# Mutating an antibody against bacterial phosphoribosylglycinamide formyltransferase

The antibody Fv covered a patch of bacterial phosphoribosylglycinamide formyltransferase where a short loop joins two helices, presenting aromatic side chains, charged groups and exposed backbone.

Target sequence: MILSMRIITELKEILYAKGLTLKFVAQELEKRLNKPYTLANLSNKLRNETITYREMKLIAEIIGSNLELK

Starting antibody: VH: EVQLVQSGAEVKKPGASVKVSCKASGYTFTNFVIHWVRQAPGQGLEWIGGINTNDGETKYRQKFQGRVTMTADTSTSTVYMELSSLRSEDTAVYYCARLPHKEIGRRYRIVYDVWGQGTLVTVSS VL: DVQVTQSPSSLSASVGDRVTITCRSSQSSLSLSAKNYLSWYLHKPGKAPQLLIYEASNRASGVPDRFSGSGSGTDFTLTISSLQPEDFATYYCMQHLRTPLTFGQGTKVEIK

Backbone model:
Amino acid sequence: MILSMRIITELKEILYAKGLTLKFVAQELEKRLNKPYTLANLSNKLRNETITYREMKLIAEIIGSNLELK
Amino acid sequence: EVQLVQSGAEVKKPGASVKVSCKASGYTFTNFVIHWVRQAPGQGLEWIGGINTNDGETKYRQKFQGRVTMTADTSTSTVYMELSSLRSEDTAVYYCARLPHKEIGRRYRIVYDVWGQGTLVTVSS
Amino acid sequence: DVQVTQSPSSLSASVGDRVTITCRSSQSSLSLSAKNYLSWYLHKPGKAPQLLIYEASNRASGVPDRFSGSGSGTDFTLTISSLQPEDFATYYCMQHLRTPLTFGQGTKVEIK
């Protein structure tokens, strides 16, 4: 399965089923990156598709999923 | 300590509505979805729906669509579930829950689900 | 919707018996695998459900070693290696791959 072009929609569905909010993910990113990272920053990066590979890999770790190159 | 504390038992007549509260404490309320699950006498567990406590987005099982409304009050860290047009088959224990997930990067720590104590709703004529 | 079918619906066993419960889920066409999106719960009358196994095979903290989970894809198994008196309860699998979240029908484990 290839991720859809609308990564924010697919991620939000996965989060909902896992019982998590994007706010939780942003807080975990802030901790793991050791720098300020807001919900607005995350939402904008996902919507604008400017999120980095490092950030997506960390998100996958936070939610217990894998990011695969296909 | 993480807790979900629910409102007390309710007795209702068919056609009425019931509103059950679920107060969260011990964690950041807006970080987690709150789900509602019920168990009717002699039946299994049934997911009713959930609410994203950060943005208010709700998802409901189709059989409850149109009869259930979930809301969140972040100022009191409380979720409400209202079920309308009650029928006798809605008699059940209703639970709110923060369901399980795994936290990677803290492999020796697991985030446990947390369930409220349950609220018995009895619908009888 | 992801369907979850659990078997058996009930069983009778003695203390010390090995008990096996199975759960089969339908898969969706989501871009992520359904693998490891299954949990097992223990439920006793008058108490809230208790998480036993998350992500198919990981014991929740405080859950005794006699409980183990296995399986992937669509077929999952909960095993109790040596049944204890406190293990007589109803067990549910639950999928959280996507909403609506769905539980199996339950397996009631009764004392023989």

HC and LC mark heavy- and light-chain residues, numbered sequentially along each chain; unmarked residues belong to the target. All structures and binding effects were computed, and confirming them would take experiments.

At the start, HC residues 30–33 followed the G19–T21 loop, the second HC loop surrounded Y16, and the LC met I14, A17 and K18. Each design was built from, and compared with, the best so far: the working design.

## Design 1: HC I51F

The HC I51F variant was predicted to bind much like the starting antibody and was not kept. Both residues hydrogen-bonded to Y16 through their backbone, which probably made the side chain's identity secondary.

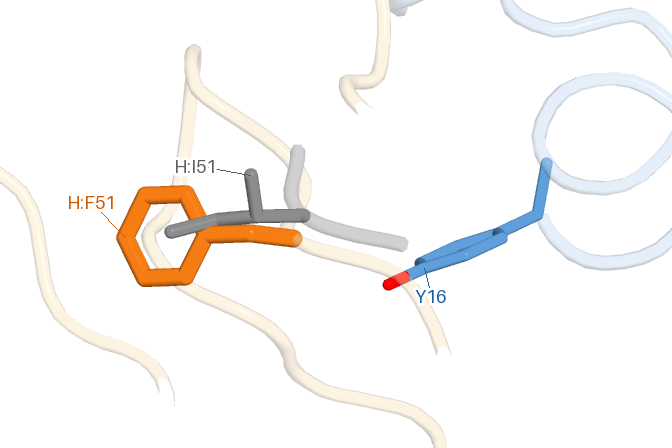
HC I51F beside Y16, with the old side chain gray, the new one orange and the target residue blue. Each close-up shows one of several predicted models, with close polar atoms joined by dashes; the description keeps to bonds found in a majority of the models.

## Design 2: HC F32Y, LC L30R, LC H96N

Under HC F32Y, LC L30R and LC H96N, predicted affinity went up, and this became the working design. LC H96 had only grazed A17 and K18, whereas asparagine hydrogen-bonded to the A17 backbone, a natural partner for its amide. HC Y32 preserved the aromatic packing against L20 and F24, and HC H101 gained contact with F24. LC position 30 found no lasting partner either way. The new hydrogen bond plausibly helped, but the mutations were not tested separately.

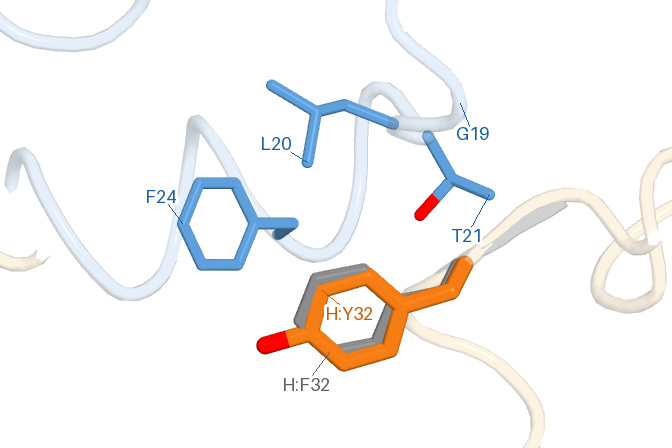
HC F32Y with G19, L20, T21 and F24.

## Design 3: HC I110V, LC A34V

HC I110V with LC A34V had essentially no computed effect on binding, and the pair was dropped. Neither position engaged the target consistently, before or after. HC H101 lost its packing against F24 at no evident cost.

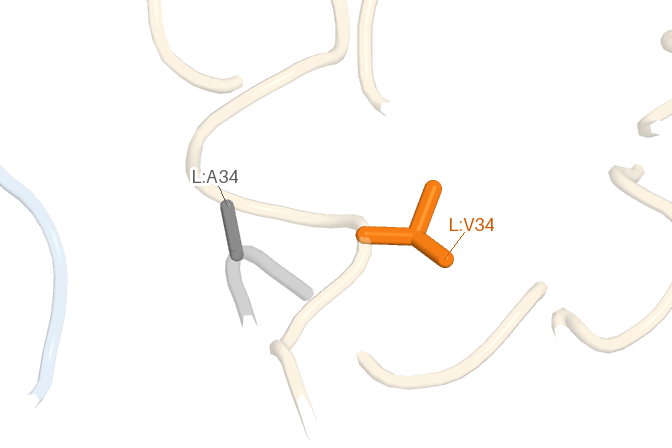
LC A34V, with the old binder laid onto the new pose and no target residue close enough to draw.

## Design 4: HC G50K, HC T58V, LC N96T

When HC G50K, HC T58V and LC N96T were modeled, the complex was severely destabilized, and they were discarded. No reliable pose emerged, leaving only the old contacts as clues. HC G50 had hydrogen-bonded to Y16, where a long lysine may not fit, and LC N96 had held the A17 backbone. HC T58 had merely brushed Y16.

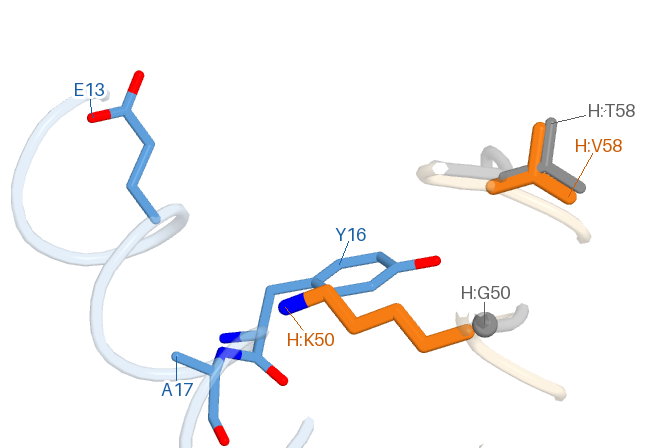
HC G50K and HC T58V laid onto the earlier pose, near E13, Y16 and A17.

## Design 5: HC V33I, LC S31T, LC N96S

The variant carrying HC V33I, LC S31T and LC N96S was a far weaker predicted binder and was set aside. Its placement was uncertain. HC V33 had nestled against Y16 and G19 while bonding to the G19 backbone, so extra bulk may have crowded the loop. Serine at LC 96 may have fallen short of A17. LC S31 had lacked a stable partner.

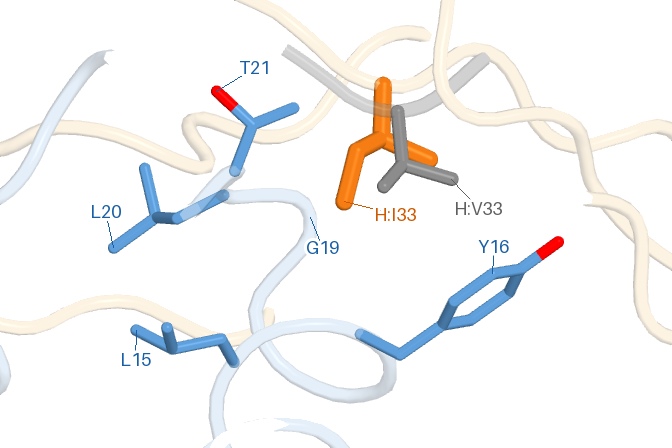
HC V33I laid onto the earlier pose, near Y16, G19 and L20.

## Design 6: HC I104V, LC L97W

Under HC I104V and LC L97W, predicted affinity held steady, and neither was adopted. The smaller valine still rested against R32, although its backbone hydrogen bond there disappeared. Tryptophan, despite its size, only skimmed A17, remaining as peripheral as the leucine.

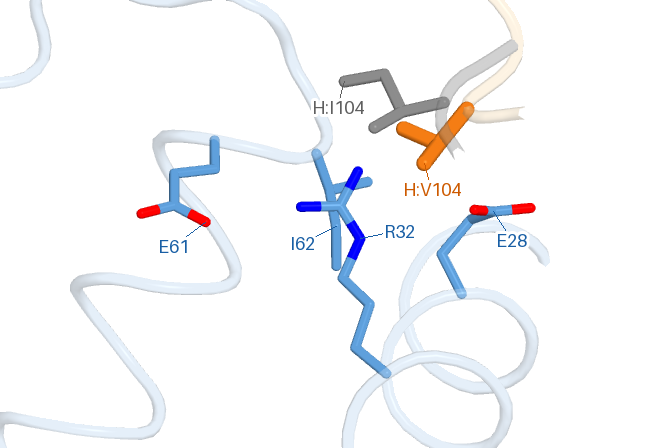
HC I104V with E28, R32, E61 and I62.

## Design 7: LC N96L

The computed effect of LC N96L was strongly unfavorable, so asparagine stayed. The antibody could no longer be placed with confidence. Leucine is similar in size, but its side chain cannot hydrogen-bond to the A17 backbone, suggesting that polarity mattered here. Losing this asparagine may also have contributed in designs 4 and 5.

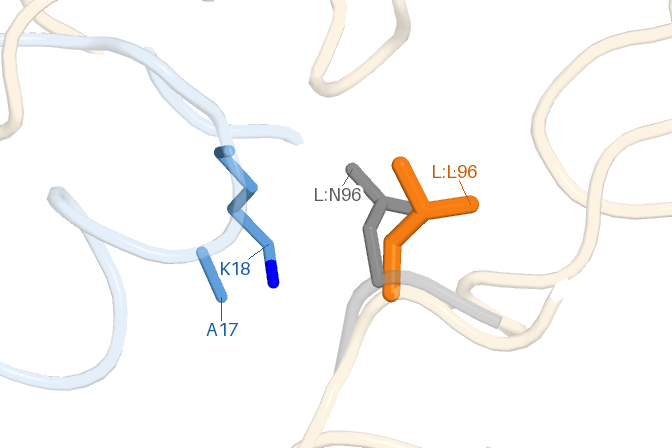
LC N96L laid onto the earlier pose, beside A17 and K18.

## Design 8: LC R30K

When LC R30K was modeled, the complex was essentially unaffected, and arginine was retained. The mutation conserved positive charge, and neither side chain held on to the target.

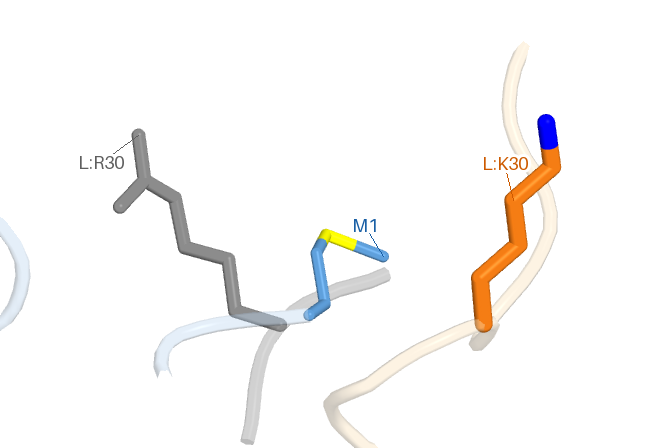
LC R30K near M1, with the old binder laid onto the new pose.

## Design 9: HC N31S, HC K59M

The variant with HC N31S and HC K59M was predicted to bind far more weakly and was rejected. It yielded no dependable pose. HC N31 had bonded to T21 through its backbone, packed against F24 and hydrogen-bonded to Q27; serine may have been too small to span that surface. HC K59 had lain against Y16, and methionine removed a charge that had paired with E13 in the starting complex. Either mutation could have been responsible.

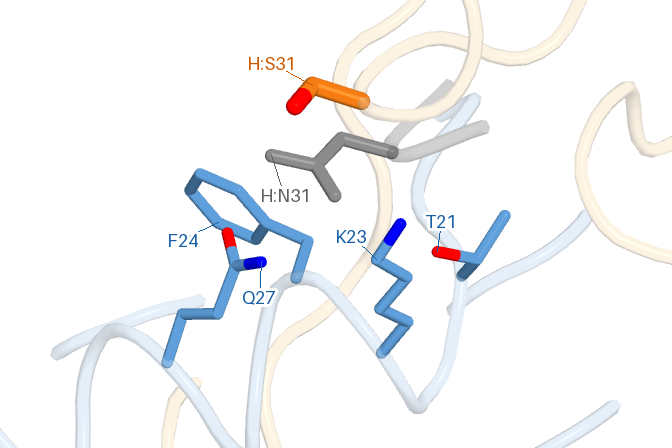
HC N31S laid onto the earlier pose, with T21, K23, F24 and Q27.

## Design 10: HC T30Q, LC S33Y, LC K35N

Under HC T30Q, LC S33Y and LC K35N, predicted affinity fell sharply, and the working design stood. HC T30 had hydrogen-bonded to T21 and K23, while LC S33 and LC K35 had lightly touched S65 and E68, respectively. Altered bonding geometry or crowding by tyrosine was possible, but the pose was too uncertain to tell.

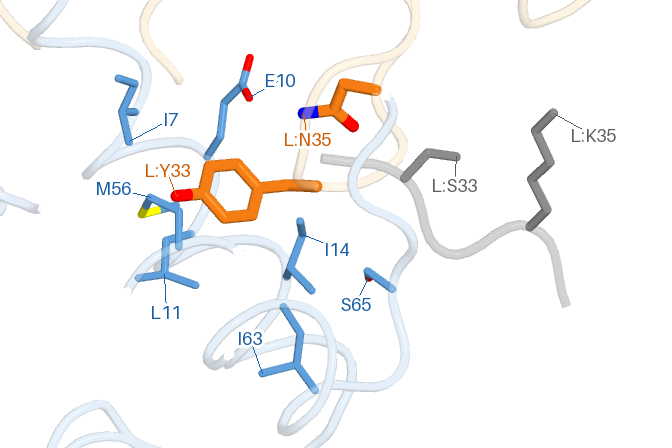
LC S33Y and LC K35N with target residues including E10, I14 and S65.

## Design 11: LC L97E

LC L97E had a favorable computed effect on binding and entered the working design. Leucine had made only glancing contact with A17 and K18, as glutamate did with I14 and A17, so direct contacts did not explain the gain. Elsewhere, LC S31 formed a backbone hydrogen bond with K70, LC R30 met E13, and HC N52 packed against Y16. Glutamate may have acted indirectly, by settling the neighboring LC loop.

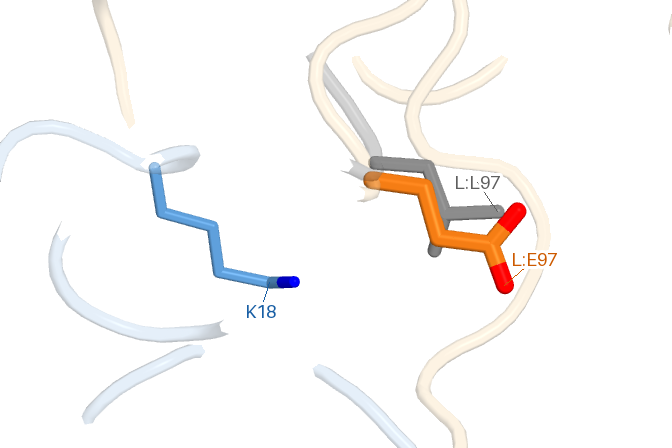
LC L97E near K18.

## Design 12: HC G50P, LC L32N, LC N96D

When HC G50P, LC L32N and LC N96D were modeled, the complex was greatly destabilized, and none was kept. LC L32 had packed among E10, L11, I14 and L67, a largely hydrophobic patch that polar asparagine abandoned. LC D96 lost the A17 bond, plausibly because charged aspartate cannot donate a hydrogen to a backbone carbonyl. HC P50 touched Y16 and A17, but the pose shifted and the backbone bonds from HC positions 50 and 51 to Y16 vanished.

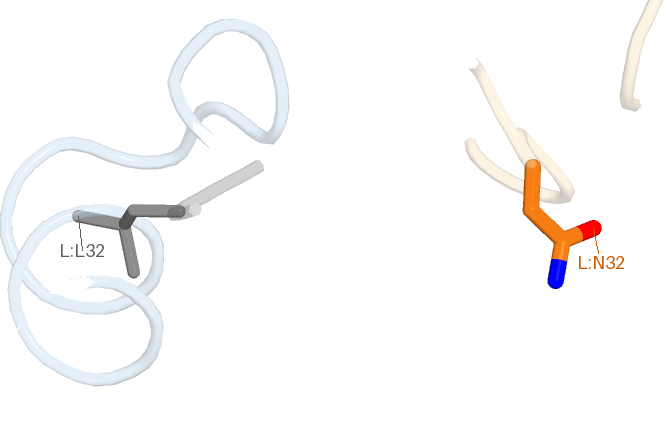
LC L32N, with the old binder laid onto the new pose and no target residue within drawing range.

## Design 13: HC N31W, HC T58V

The variant with HC N31W and HC T58V roughly matched the working design in predicted binding and went no further. Tryptophan preserved the backbone bonds to T21 and lay across K23, F24 and Q27, perhaps offsetting the lost hydrogen bond to Q27. HC position 58 remained at the fringe of Y16.

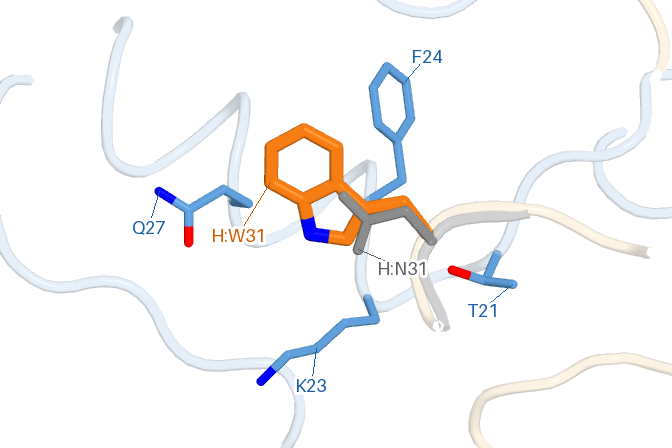
HC N31W with T21, K23, F24 and Q27.

## Design 14: HC Y112D, LC A34V

Under HC Y112D and LC A34V, predicted affinity rose, and both were carried forward. Valine packed against hydrophobic I14, which alanine had scarcely reached. HC position 112 made no persistent contact in either form, yet hydrogen bonds appeared from the HC R106 and HC R107 backbones to E61 and R32, respectively, and from LC Y37 to K18. LC A34V had brought no gain in design 3, so any benefit may have depended on HC Y112D or LC L97E.

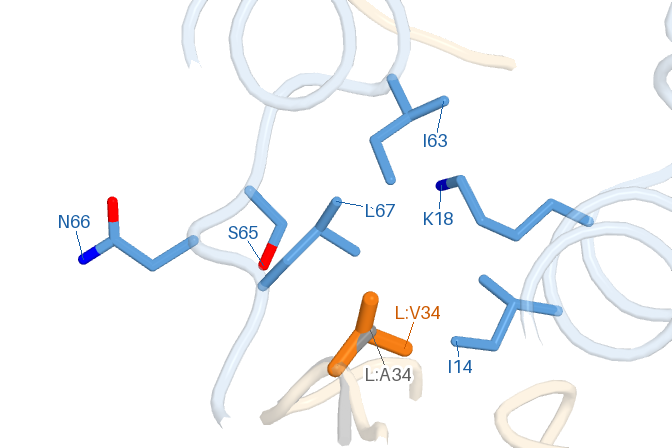
LC A34V with target residues including I14, S65 and N66.

## Design 15: LC S31F

The computed effect of LC S31F was neutral, so serine remained. Phenylalanine exchanged a hydrogen bond to E10 for packing against E10 and L69, apparently an even trade. The backbone bond with K70 survived.

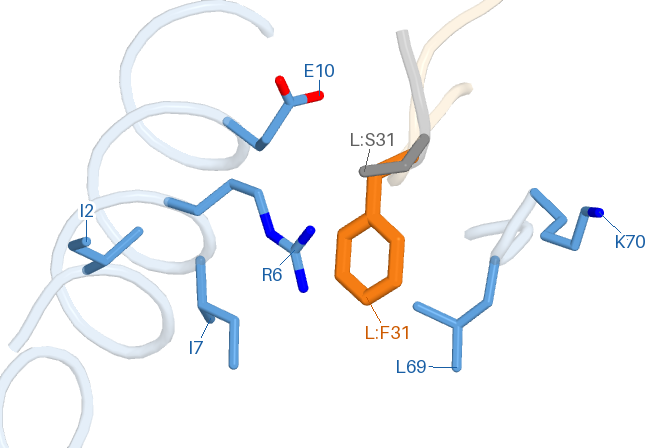
LC S31F with target residues including E10, L69 and K70.

## Design 16: HC I51W, HC K102N, LC Y37F

When HC I51W, HC K102N and LC Y37F were modeled, the complex's stability hardly changed, and they were left out. HC W51 kept the backbone bond to Y16, while HC N102 lost the one to G64. Without its hydroxyl, LC F37 gave up hydrogen bonds to K18 and I63 but packed against both and S65. New contacts, including HC N54 bonding to the K23 backbone, may have compensated.

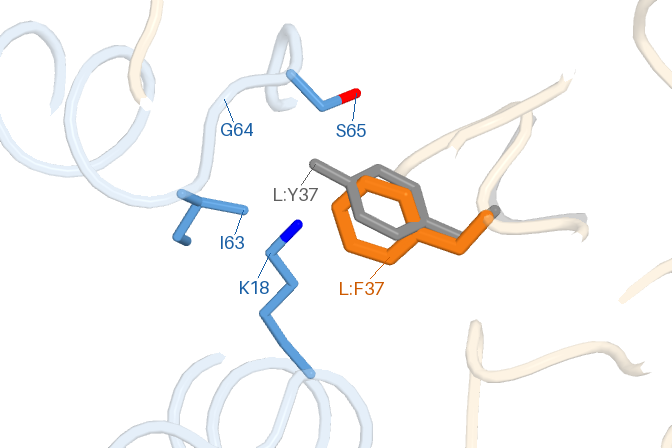
LC Y37F with K18, I63, G64 and S65.

## Design 17: HC E103K

The HC E103K variant was a weaker predicted binder and was not retained. Glutamate had sat near negatively charged E28, but it had also formed a salt bridge with R32 and packed against I62. Lysine kept only the packing against E28, and neighboring HC K102 lost its bond to G64. These losses apparently outweighed any relief of repulsion.

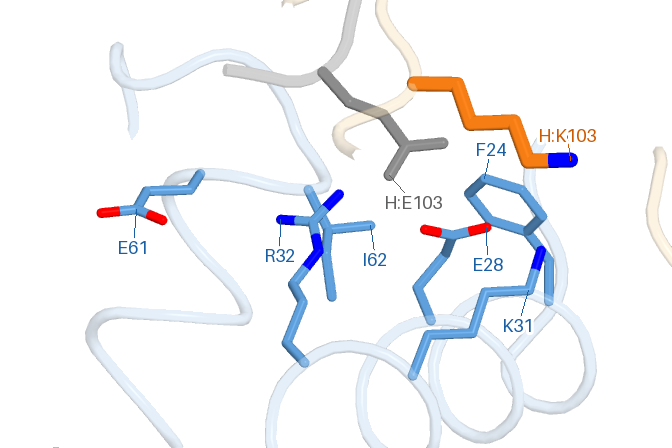
HC E103K with target residues including E28, R32 and I62.

## The final design

Design 14 was best overall, with far better predicted binding than the start. It carried HC F32Y, HC Y112D, LC L30R, LC A34V, LC H96N and LC L97E.

Final antibody: VH: EVQLVQSGAEVKKPGASVKVSCKASGYTFTNYVIHWVRQAPGQGLEWIGGINTNDGETKYRQKFQGRVTMTADTSTSTVYMELSSLRSEDTAVYYCARLPHKEIGRRYRIVDDVWGQGTLVTVSS VL: DVQVTQSPSSLSASVGDRVTITCRSSQSSRSLSVKNYLSWYLHKPGKAPQLLIYEASNRASGVPDRFSGSGSGTDFTLTISSLQPEDFATYYCMQNERTPLTFGQGTKVEIK

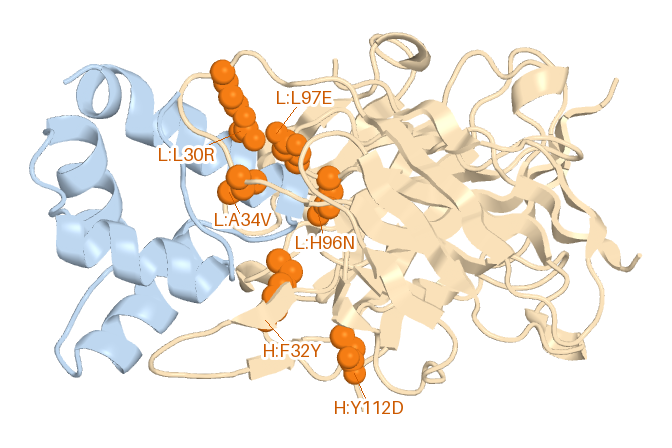
The whole final complex, with the target pale blue, the binder pale orange and mutated side chains as orange spheres.

## What this target wanted

The predictions favored a close fit around Y16–T21, rich in backbone hydrogen bonds. The clearest side-chain preference was asparagine at LC 96, facing A17: every design replacing it fared far worse, though only leucine was tested alone. Combined mutations suggested keeping glycine at HC 50, compact valine at HC 33, threonine at HC 30 and lysine at HC 59. Near F24, the models accepted an aromatic ring at HC 32 and asparagine or tryptophan at HC 31.

Around that center, the predictions favored hydrophobic residues at LC 32 and LC 34 against I14, glutamate at HC 103 opposite R32, and glutamate at LC 97 despite its marginal contact. Aromatic bulk at HC 51 or LC 31 offered no clear gain. The changes to avoid appeared to be crowding Y16, removing the hydrogen-bond donor beside A17, making LC 32 polar, and reversing a charge that already had a salt-bridge partner.